Scientist: The target is a probable molybdenum cofactor guanylyltransferase from unclassified Candidatus Bathyarchaeota.

Target sequence: MIGTLILAGGRGDRIGKKKPLLNLGNRSLISYVIEVALEFSDEIYVVINRGDDIEGFRDRLPSRVEVVRDITRGKGPLVGIYSGLRHLRSGYSAVLPCDSPFVKVDVMRLLMEKAEGFDAAIPLWPNGYIEPLHSVYRVEAALRAAEEAIGEGELRVQNMVERLGRVAYIPVEEFKRFDPGLLTFFNINTPADLRNAEKLLSTSSPSG

Starting minibinder: MAKFVVIRFKGKILAAPADQAFRLMAQLIAKHPEVRALEVGKSVDVEEGSEEYKKYMELYRKLLELIK

A model of the two together, with the target as the first chain:
């Protein structure tokens, strides 16, 4: 049994209000991530800002998807992860941002496979950066690590990661057989990003 | 106190200072592209000058040899 947390908190100042609900093509941005999560998840939680209109989110999302609030006022993604992890019944969970519309199911399946027996499986870039928000975590371990980090005033996601017991770091090259362009990790943060994403949609082969 | 992580690489046990671990892991993969995953354990605090510290420094030295 596997869960998925989709982080839909934060500001959208540079790209407009309610970034998760902005359209990419004819669908909301978050719906692309949800569709992928539905292919492998037994439970799905979308974590929104504490002050967001929760009913407005629920009305736009499939009934299988639960919507929950961040327990703090914009303290960043670690607190969002913690807020979501508390609801899960699953032993493992994917954690995804709402702004990665090209996330690939097979990339997430590989991360789930690599996470077995570990507290997490996390992508690692050649420059040493990691993708803690395109990762799979053991729920119990991540919950304890996040709680400890937050309790010590350490609010970056890496503060949770450093408290995990065993982590598998997966070079991003391992994903290229499923995702040659590594589009899984493409995030939409600006209007230029949105325009680039729309171009990528129009160049996809629709003949499927 | 010094903080280390243990890294498992190709059946070997290595170590790195925790604040340099991701950079060193990336360098290790760059030199050894056949590696499909690195396993990293929980960080540990170690008293400088202890026998444990000497052990972690030796494992760190082995890592540095692998990325030269």
């Amino acid at each position: 049994m596997i869960g998925t947390l989709i982080l839909a908190g934060g500001r959208g100042d540079r790209i407009g209000k309610k970034k998760p609900l902005l359209n990419l093509g004819n669908r909301s941005l978050i719906s692309y991530v949800i569709e992928v999560a539905l292919e492998f998840s037994d439970e799905i939680y979308v974590v929104i800002n504490r002050g967001d209109d929760i009913e407005g989110f629920r009305d736009r999302l499939p009934s299988r998807v639960e919507v929950v609030r961040d327990i703090t006022r914009g303290k960043g993604p670690l607190v969002g992860i913690y807020s979501g992890l508390r609801h899960l019944r699953s032993g493992y969970s994917a954690v995804l941002p709402c702004d990665s519309p090209f996330v690939k199911v097979d990339v997430m399946r590989l991360l789930m496979e690599k996470a077995e027996g570990f507290d997490a499986a996390i992508p690692l870039w050649p420059n040493g950066y990691i993708e803690p928000l395109h990762s799979v975590y053991r729920v119990e371990a991540a919950l304890r690590a996040a709680e400890e980090a937050i309790g010590e005033g350490e609010l970056r996601v890496q503060n949770m990661v450093e408290r995990l017991g065993r982590v598998a770091y997966i070079p991003v090259e391992e994903f290229k057989r499923f995702d040659p362009g590594l589009l899984t990790f493409f995030n939409i943060n600006t209007p230029a990003d949105l325009r680039n994403a729309e171009k990528l949609l129009s160049t996809s082969s629709p003949s499927g | 106190m010094a903080k280390f992580v243990v890294i498992r690489f190709k059946g070997k046990i290595l170590a790195a200072p925790a604040d340099q671990a991701f950079r060193l892991m990336a360098q290790l993969i760059a030199k050894h592209p056949e590696v499909r995953a690195l396993e990293v354990g929980k960080s540990v605090d170690v008293e400088e000058g202890s026998e444990e510290y000497k052990k972690y420094m030796e494992l760190y030295r082995k890592l540095l040899e692998l990325i030269k």

Colleague: Every structure and outcome here is computed, not measured in an assay.

Scientist: The starting binder is our reference for the first round. What does Val40Trp do in its third strand?

Colleague: Predicted affinity decreases sharply. Val40 makes a backbone hydrogen bond with the target's Val167 and rests against its Tyr169. With tryptophan, the binder has no reliable predicted placement, possibly because the large ring cannot fit where the strands pair.

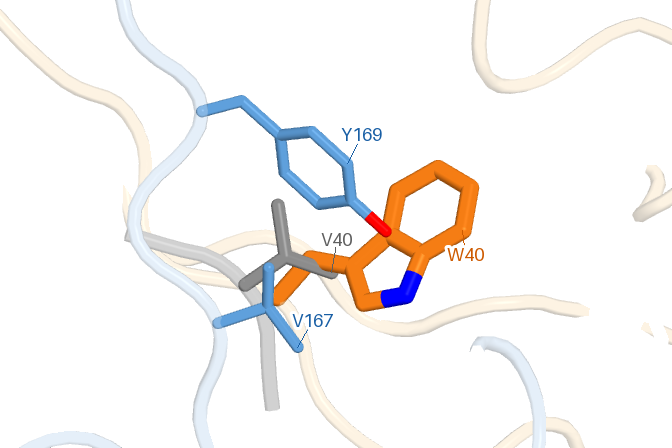
Val40Trp near target Val167 and Tyr169, with the old side chain gray, the new one orange and target residues blue. In every panel, a dashed line is a polar contact in that particular model; a bond that most other predictions lack is treated as absent in the text.

Scientist: What about Phe22Tyr in the first helix, with Arg36Ile in a loop?

Colleague: The pair decreases predicted affinity. Tyrosine keeps phenylalanine's contacts with target Gly128, Ile130 and Tyr169 and adds a hydrogen bond to Tyr169, while isoleucine, like arginine, touches target Glu174. Burying a hydroxyl or losing a charge could be costly, but the effects aren't separated.

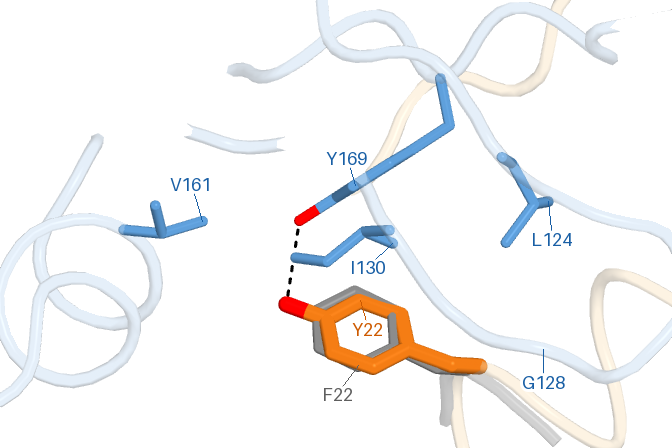
Phe22Tyr among target Gly128, Ile130 and Tyr169.

Scientist: And Lys42Arg, in the loop after the third strand?

Colleague: Predicted affinity increases, making this the reference. Arginine keeps lysine's backbone hydrogen bond to target Gly165, and now lies against the target's Arg163 and forms a salt bridge with its Glu148. The longer side chain and broad charged tip probably reach that acid more easily.

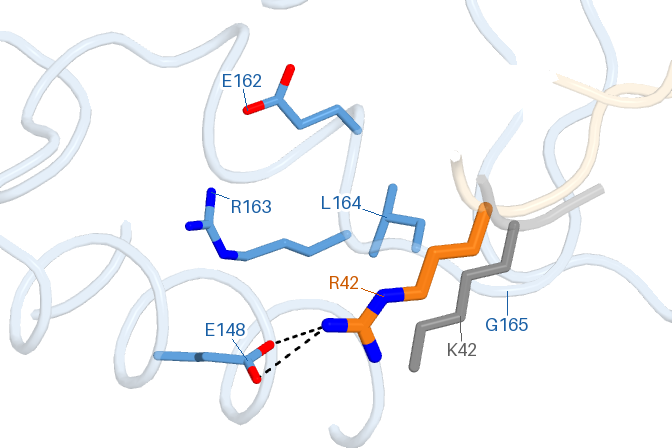
Lys42Arg with target Glu148, Arg163 and Gly165.

Scientist: How do Ala26Arg in the first helix and Ser43Asn in the loop fare?

Colleague: They bring a large decrease in predicted affinity. Binder position 26 still touches target Pro126, and Asn43 hydrogen-bonds to target Glu162, including backbone to backbone, where serine only grazes it. These contacts don't explain the loss.

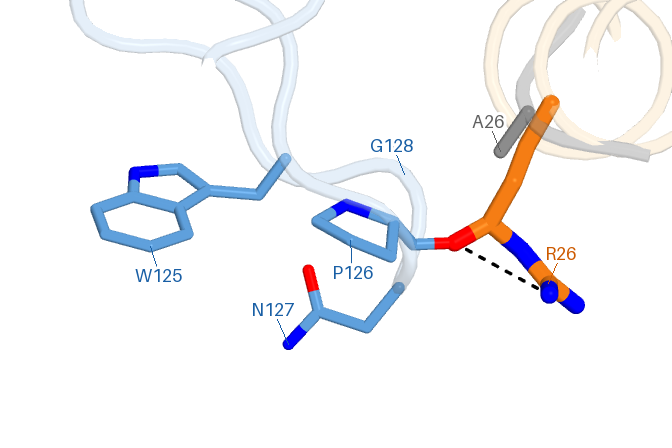
Ala26Arg beside target Trp125, Pro126, Asn127 and Gly128.

Scientist: Suppose we combine Leu38Tyr, in the third strand, with Arg42Asn.

Colleague: Predicted affinity decreases greatly, and no trustworthy bound arrangement emerges. In the reference, Leu38 pairs its backbone with target Tyr169, and Arg42 bridges to target Glu148. Short, neutral asparagine cannot make that salt bridge, though the bulkier tyrosine may also contribute.

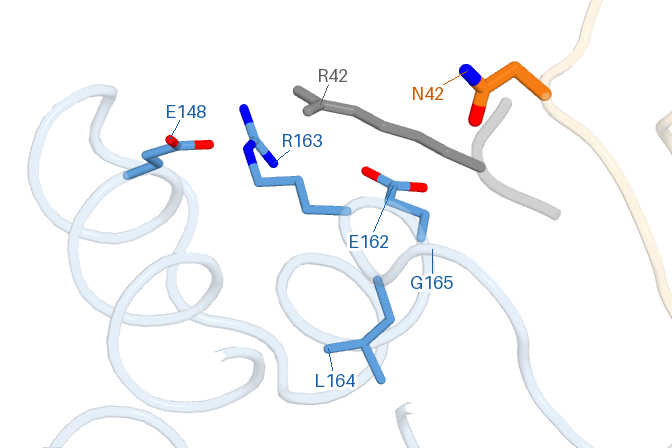
Arg42Asn with target Glu148, Arg163 and Gly165.

Scientist: And Leu38Phe with Arg42Pro?

Colleague: Again predicted affinity decreases steeply. Phe38 retains the backbone bond and reaches target Leu124. Pro42 touches target Gly165 but, lacking an amide hydrogen and a charge, loses the backbone bond there and the bridge to target Glu148. Those losses are a plausible cause, although proline isn't tested alone.

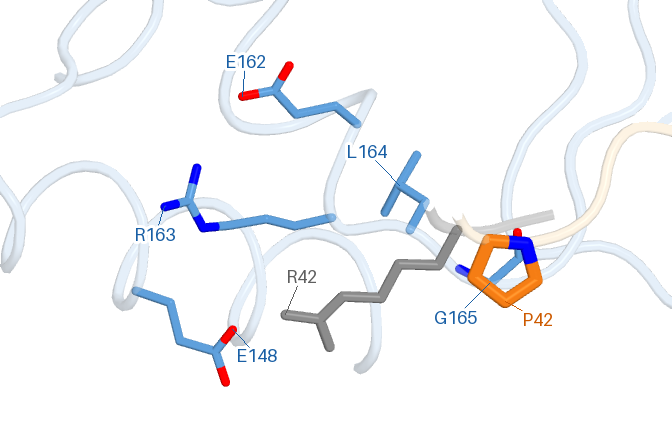
Arg42Pro near target Glu148, Arg163 and Gly165.

Scientist: What happens with Phe22Gln and Met25Phe, both in the first helix?

Colleague: There is a large decrease in predicted affinity. Gln22 gains a hydrogen bond to target Gln158 but loses contact with target Tyr169, which Phe25 touches just as methionine does. A polar amide may be a poor replacement for a ring on this nonpolar patch, or Phe25 may crowd it.

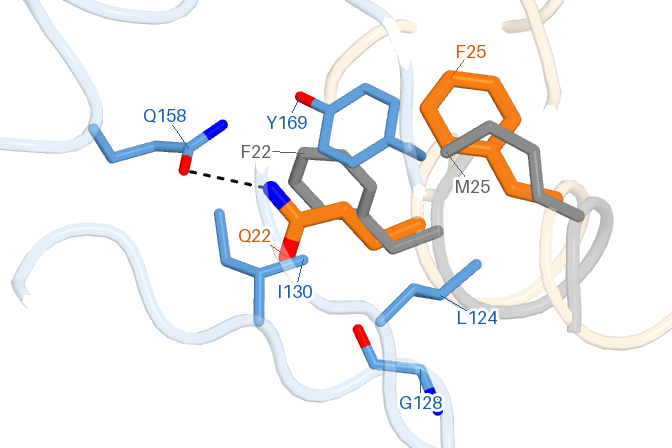
Phe22Gln and Met25Phe with target Ile130, Gln158 and Tyr169.

Scientist: What does Glu39Arg do alone, in the third strand?

Colleague: It decreases predicted affinity sharply. Both side chains lean on target Phe118, but glutamate's salt bridge with target Arg166 gives way to neighbouring positive charges. Attraction has presumably become repulsion.

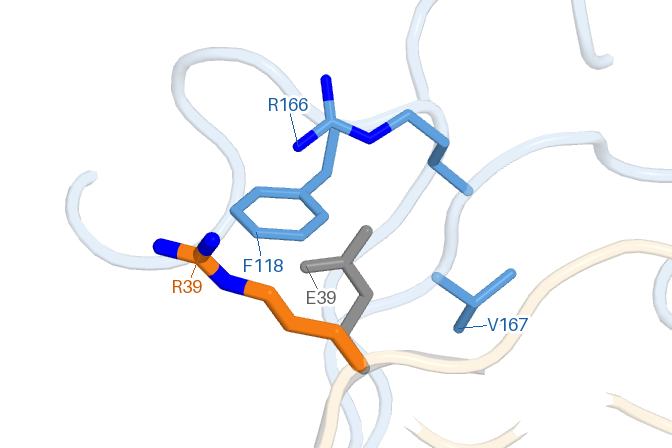
Glu39Arg beside target Phe118 and Arg166.

Scientist: And next door, Leu38Ala?

Colleague: Predicted affinity decreases greatly, although the backbone bond to target Tyr169 survives. The contacts offer no clear reason. Leucine might support the binder's own fold, and alanine generally favors strands less.

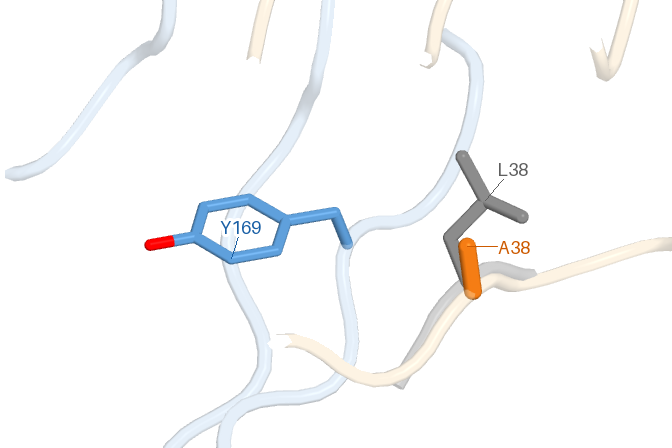
Leu38Ala next to target Tyr169.

Scientist: How does a round with Phe22Arg and Arg36Pro turn out?

Colleague: Predicted affinity decreases. Arg22 stays against target Gly128 and Ile130 but no longer meets Tyr169. In the current reference, Arg36 forms a salt bridge with target Glu174 while sitting near the like-charged target Arg177, and proline merely touches Glu174. Either substitution could be responsible.

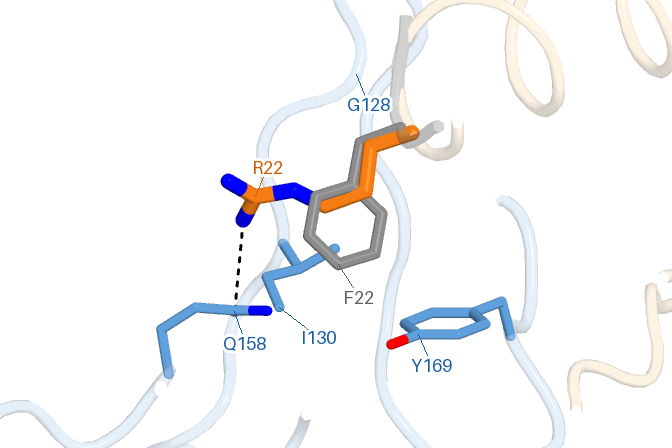
Phe22Arg among target Gly128, Ile130, Gln158 and Tyr169.

Scientist: What about Glu39Leu together with Arg42Asp?

Colleague: The decrease in predicted affinity is large, and the binder's position becomes uncertain. The pair removes the charges that complement target Arg166 and Glu148, and aspartate might also repel Glu148.

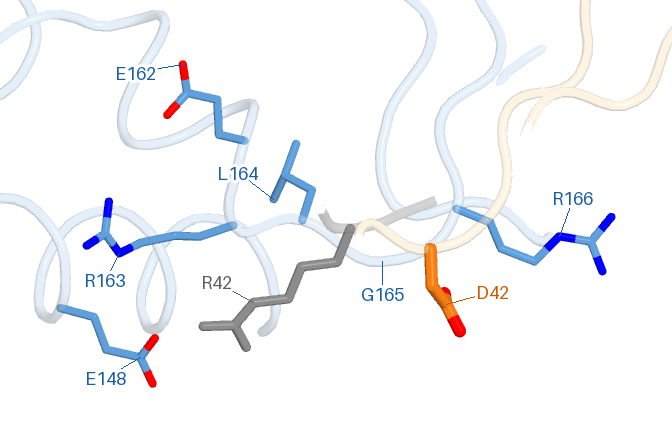
Arg42Asp with target Glu148, Glu162, Arg163 and Arg166.

Scientist: And Phe22Met by itself?

Colleague: Predicted affinity decreases steeply. Methionine touches the same target residues, Gly128, Ile130 and Tyr169, while binder Arg42 loses contact with target Arg163. Being hydrophobic seems insufficient here, and a flat, rigid ring probably fits better than a flexible chain.

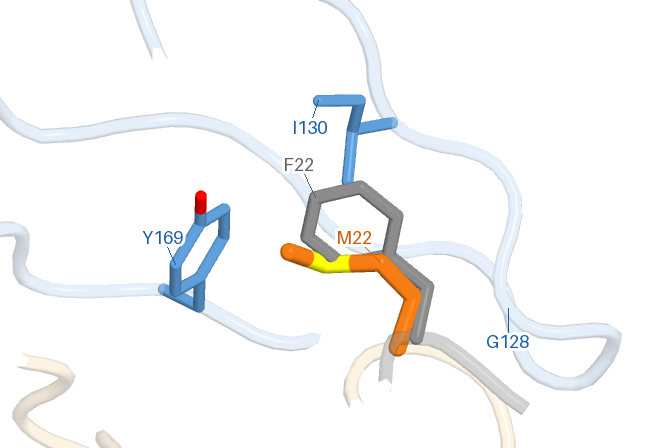
Phe22Met against target Gly128, Ile130 and Tyr169.

Scientist: Further along that helix, what does Ile29Trp do?

Colleague: It decreases predicted affinity. Isoleucine touches target Pro171, and tryptophan adds the target's Trp125, Pro126 and Glu173. The wider contact doesn't account for the result, though so large a ring may sit awkwardly.

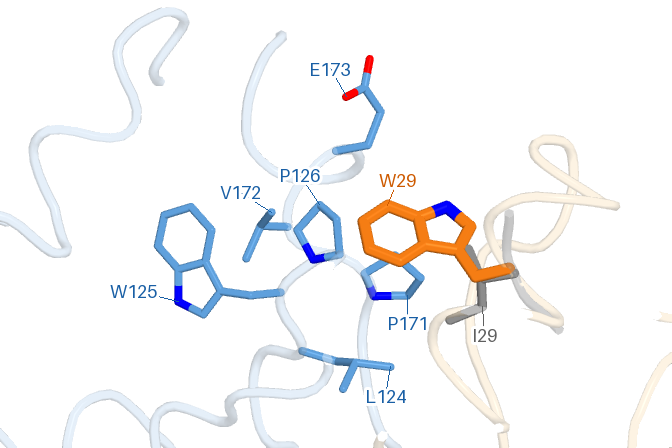
Ile29Trp with target Trp125, Pro126, Pro171 and Glu173.

Scientist: How about Phe22Ile with Arg36Ala?

Colleague: Predicted affinity decreases here too. Ile22 loses target Tyr169, Ala36 loses the salt bridge to target Glu174, and binder Arg42 slips off target Arg163. That fits a preference for phenylalanine at 22, without isolating it.

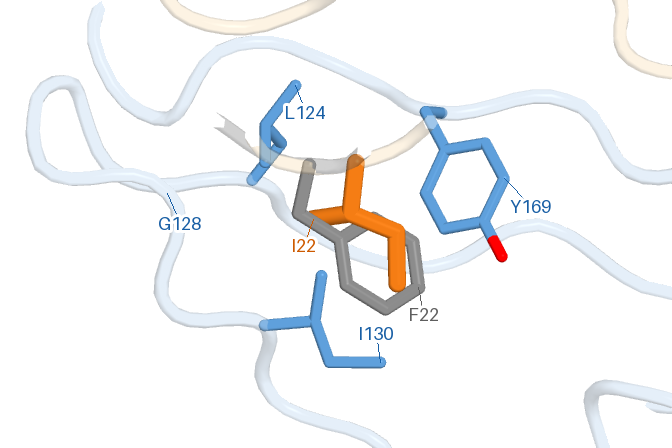
Phe22Ile near target Leu124, Gly128, Ile130 and Tyr169.

Scientist: What follows from Glu39Lys?

Colleague: A large decrease in predicted affinity. Lysine keeps the contact with target Phe118 but replaces the salt bridge with a positive charge beside target Arg166. Arginine does the same, which points to charge as the cause.

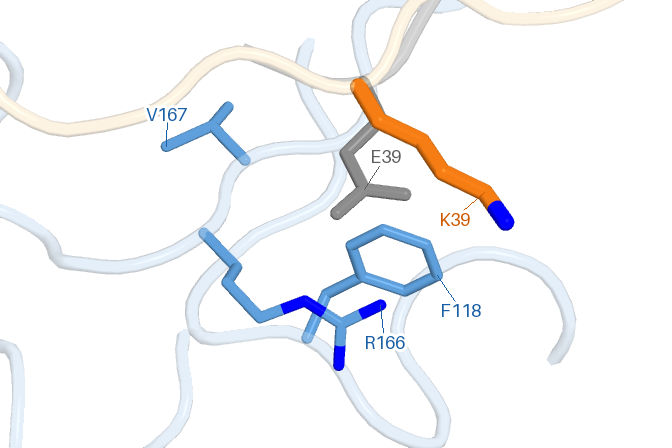
Glu39Lys beside target Phe118 and Arg166.

Scientist: And Val5Gln in the first strand, with Ser43Ala?

Colleague: Predicted affinity increases greatly, and this becomes the reference. Neither residue at binder position 5 has a lasting target contact. Ala43 turns serine's glancing touch on target Glu162 into a backbone hydrogen bond, and binder Lys3 gains a salt bridge to the same glutamate. Binder Arg42 shifts its backbone bond from target Gly165 to Leu164, and binder Arg36 is no longer close to target Arg177. The loop may be seated better, but Asn43 also makes that backbone bond in a losing pair, so neither the bond nor either substitution can take sole credit.

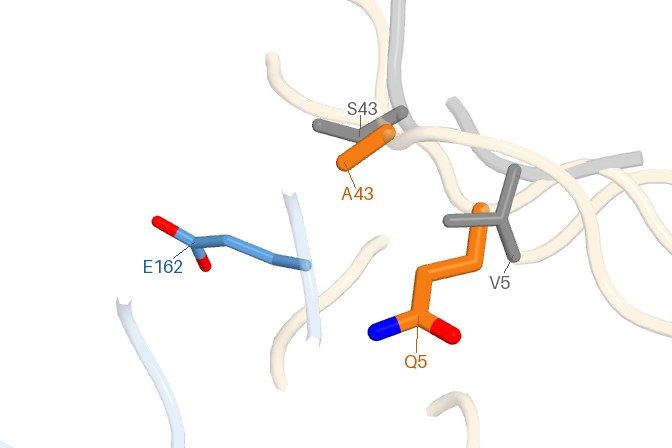
Ser43Ala and Val5Gln with target Glu162.

Scientist: What about Gln20Glu, in a loop, with Ile29Phe?

Colleague: Together they increase predicted affinity, and both enter the reference. Binder position 20 makes no consistent target contact either way. Phe29 keeps isoleucine's contact with target Pro171 and adds target Leu124. Its ring may suit that nonpolar surface better than the larger tryptophan, although Glu20's charge could also matter.

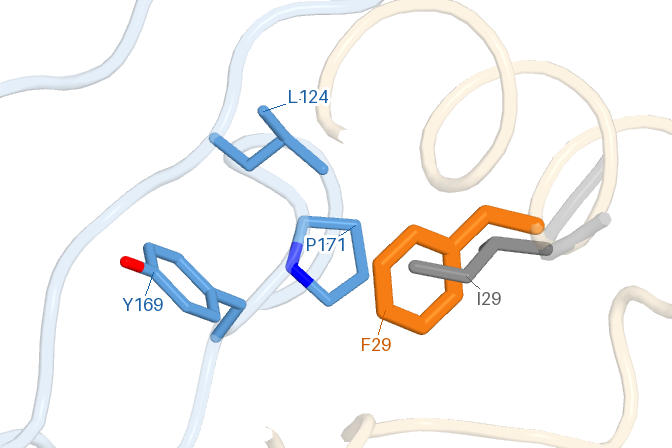
Ile29Phe among target Leu124, Tyr169 and Pro171.

Scientist: Which design is best overall?

Colleague: This last reference, carrying Val5Gln, Gln20Glu, Ile29Phe, Lys42Arg and Ser43Ala. Its predicted affinity is far above the start's, and its interface is modelled with confidence.

Final sequence: MAKFQVIRFKGKILAAPADEAFRLMAQLFAKHPEVRALEVGRAVDVEEGSEEYKKYMELYRKLLELIK

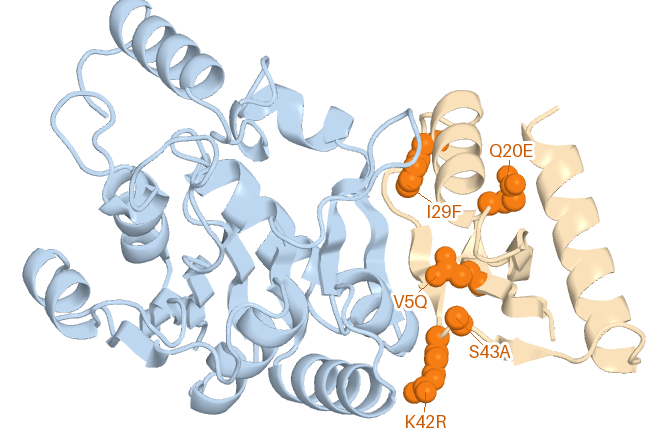
The final complex, with the target pale blue, the binder pale orange and side chains that differ from the start as orange spheres.

Scientist: So what does this target want from a binder?

Colleague: The predictions favor a strand and loop that pair backbones with the target: binder Leu38 with target Tyr169, Val40 with Val167, Arg42 with Leu164, and Ala43 with Glu162. They also favor complementary charges, especially glutamate at binder position 39 facing target Arg166 and arginine at 42 facing target Glu148, joined by binder Lys3 at target Glu162.

On the binder's helix, they favor phenylalanine at 22 against target Leu124, Gly128, Ile130 and Tyr169, accompanied by Met25, a small Ala26, and Phe29 over target Leu124 and Pro171. Support for those last three, and for Ala43, comes only from paired substitutions.

They disfavor a positive charge at binder position 39, tryptophan at 29 or 40, alanine at 38, and the variants that replace Phe22 or give up Arg42's salt bridge. Extra contacts or hydrogen bonds alone are no guarantee of higher predicted affinity.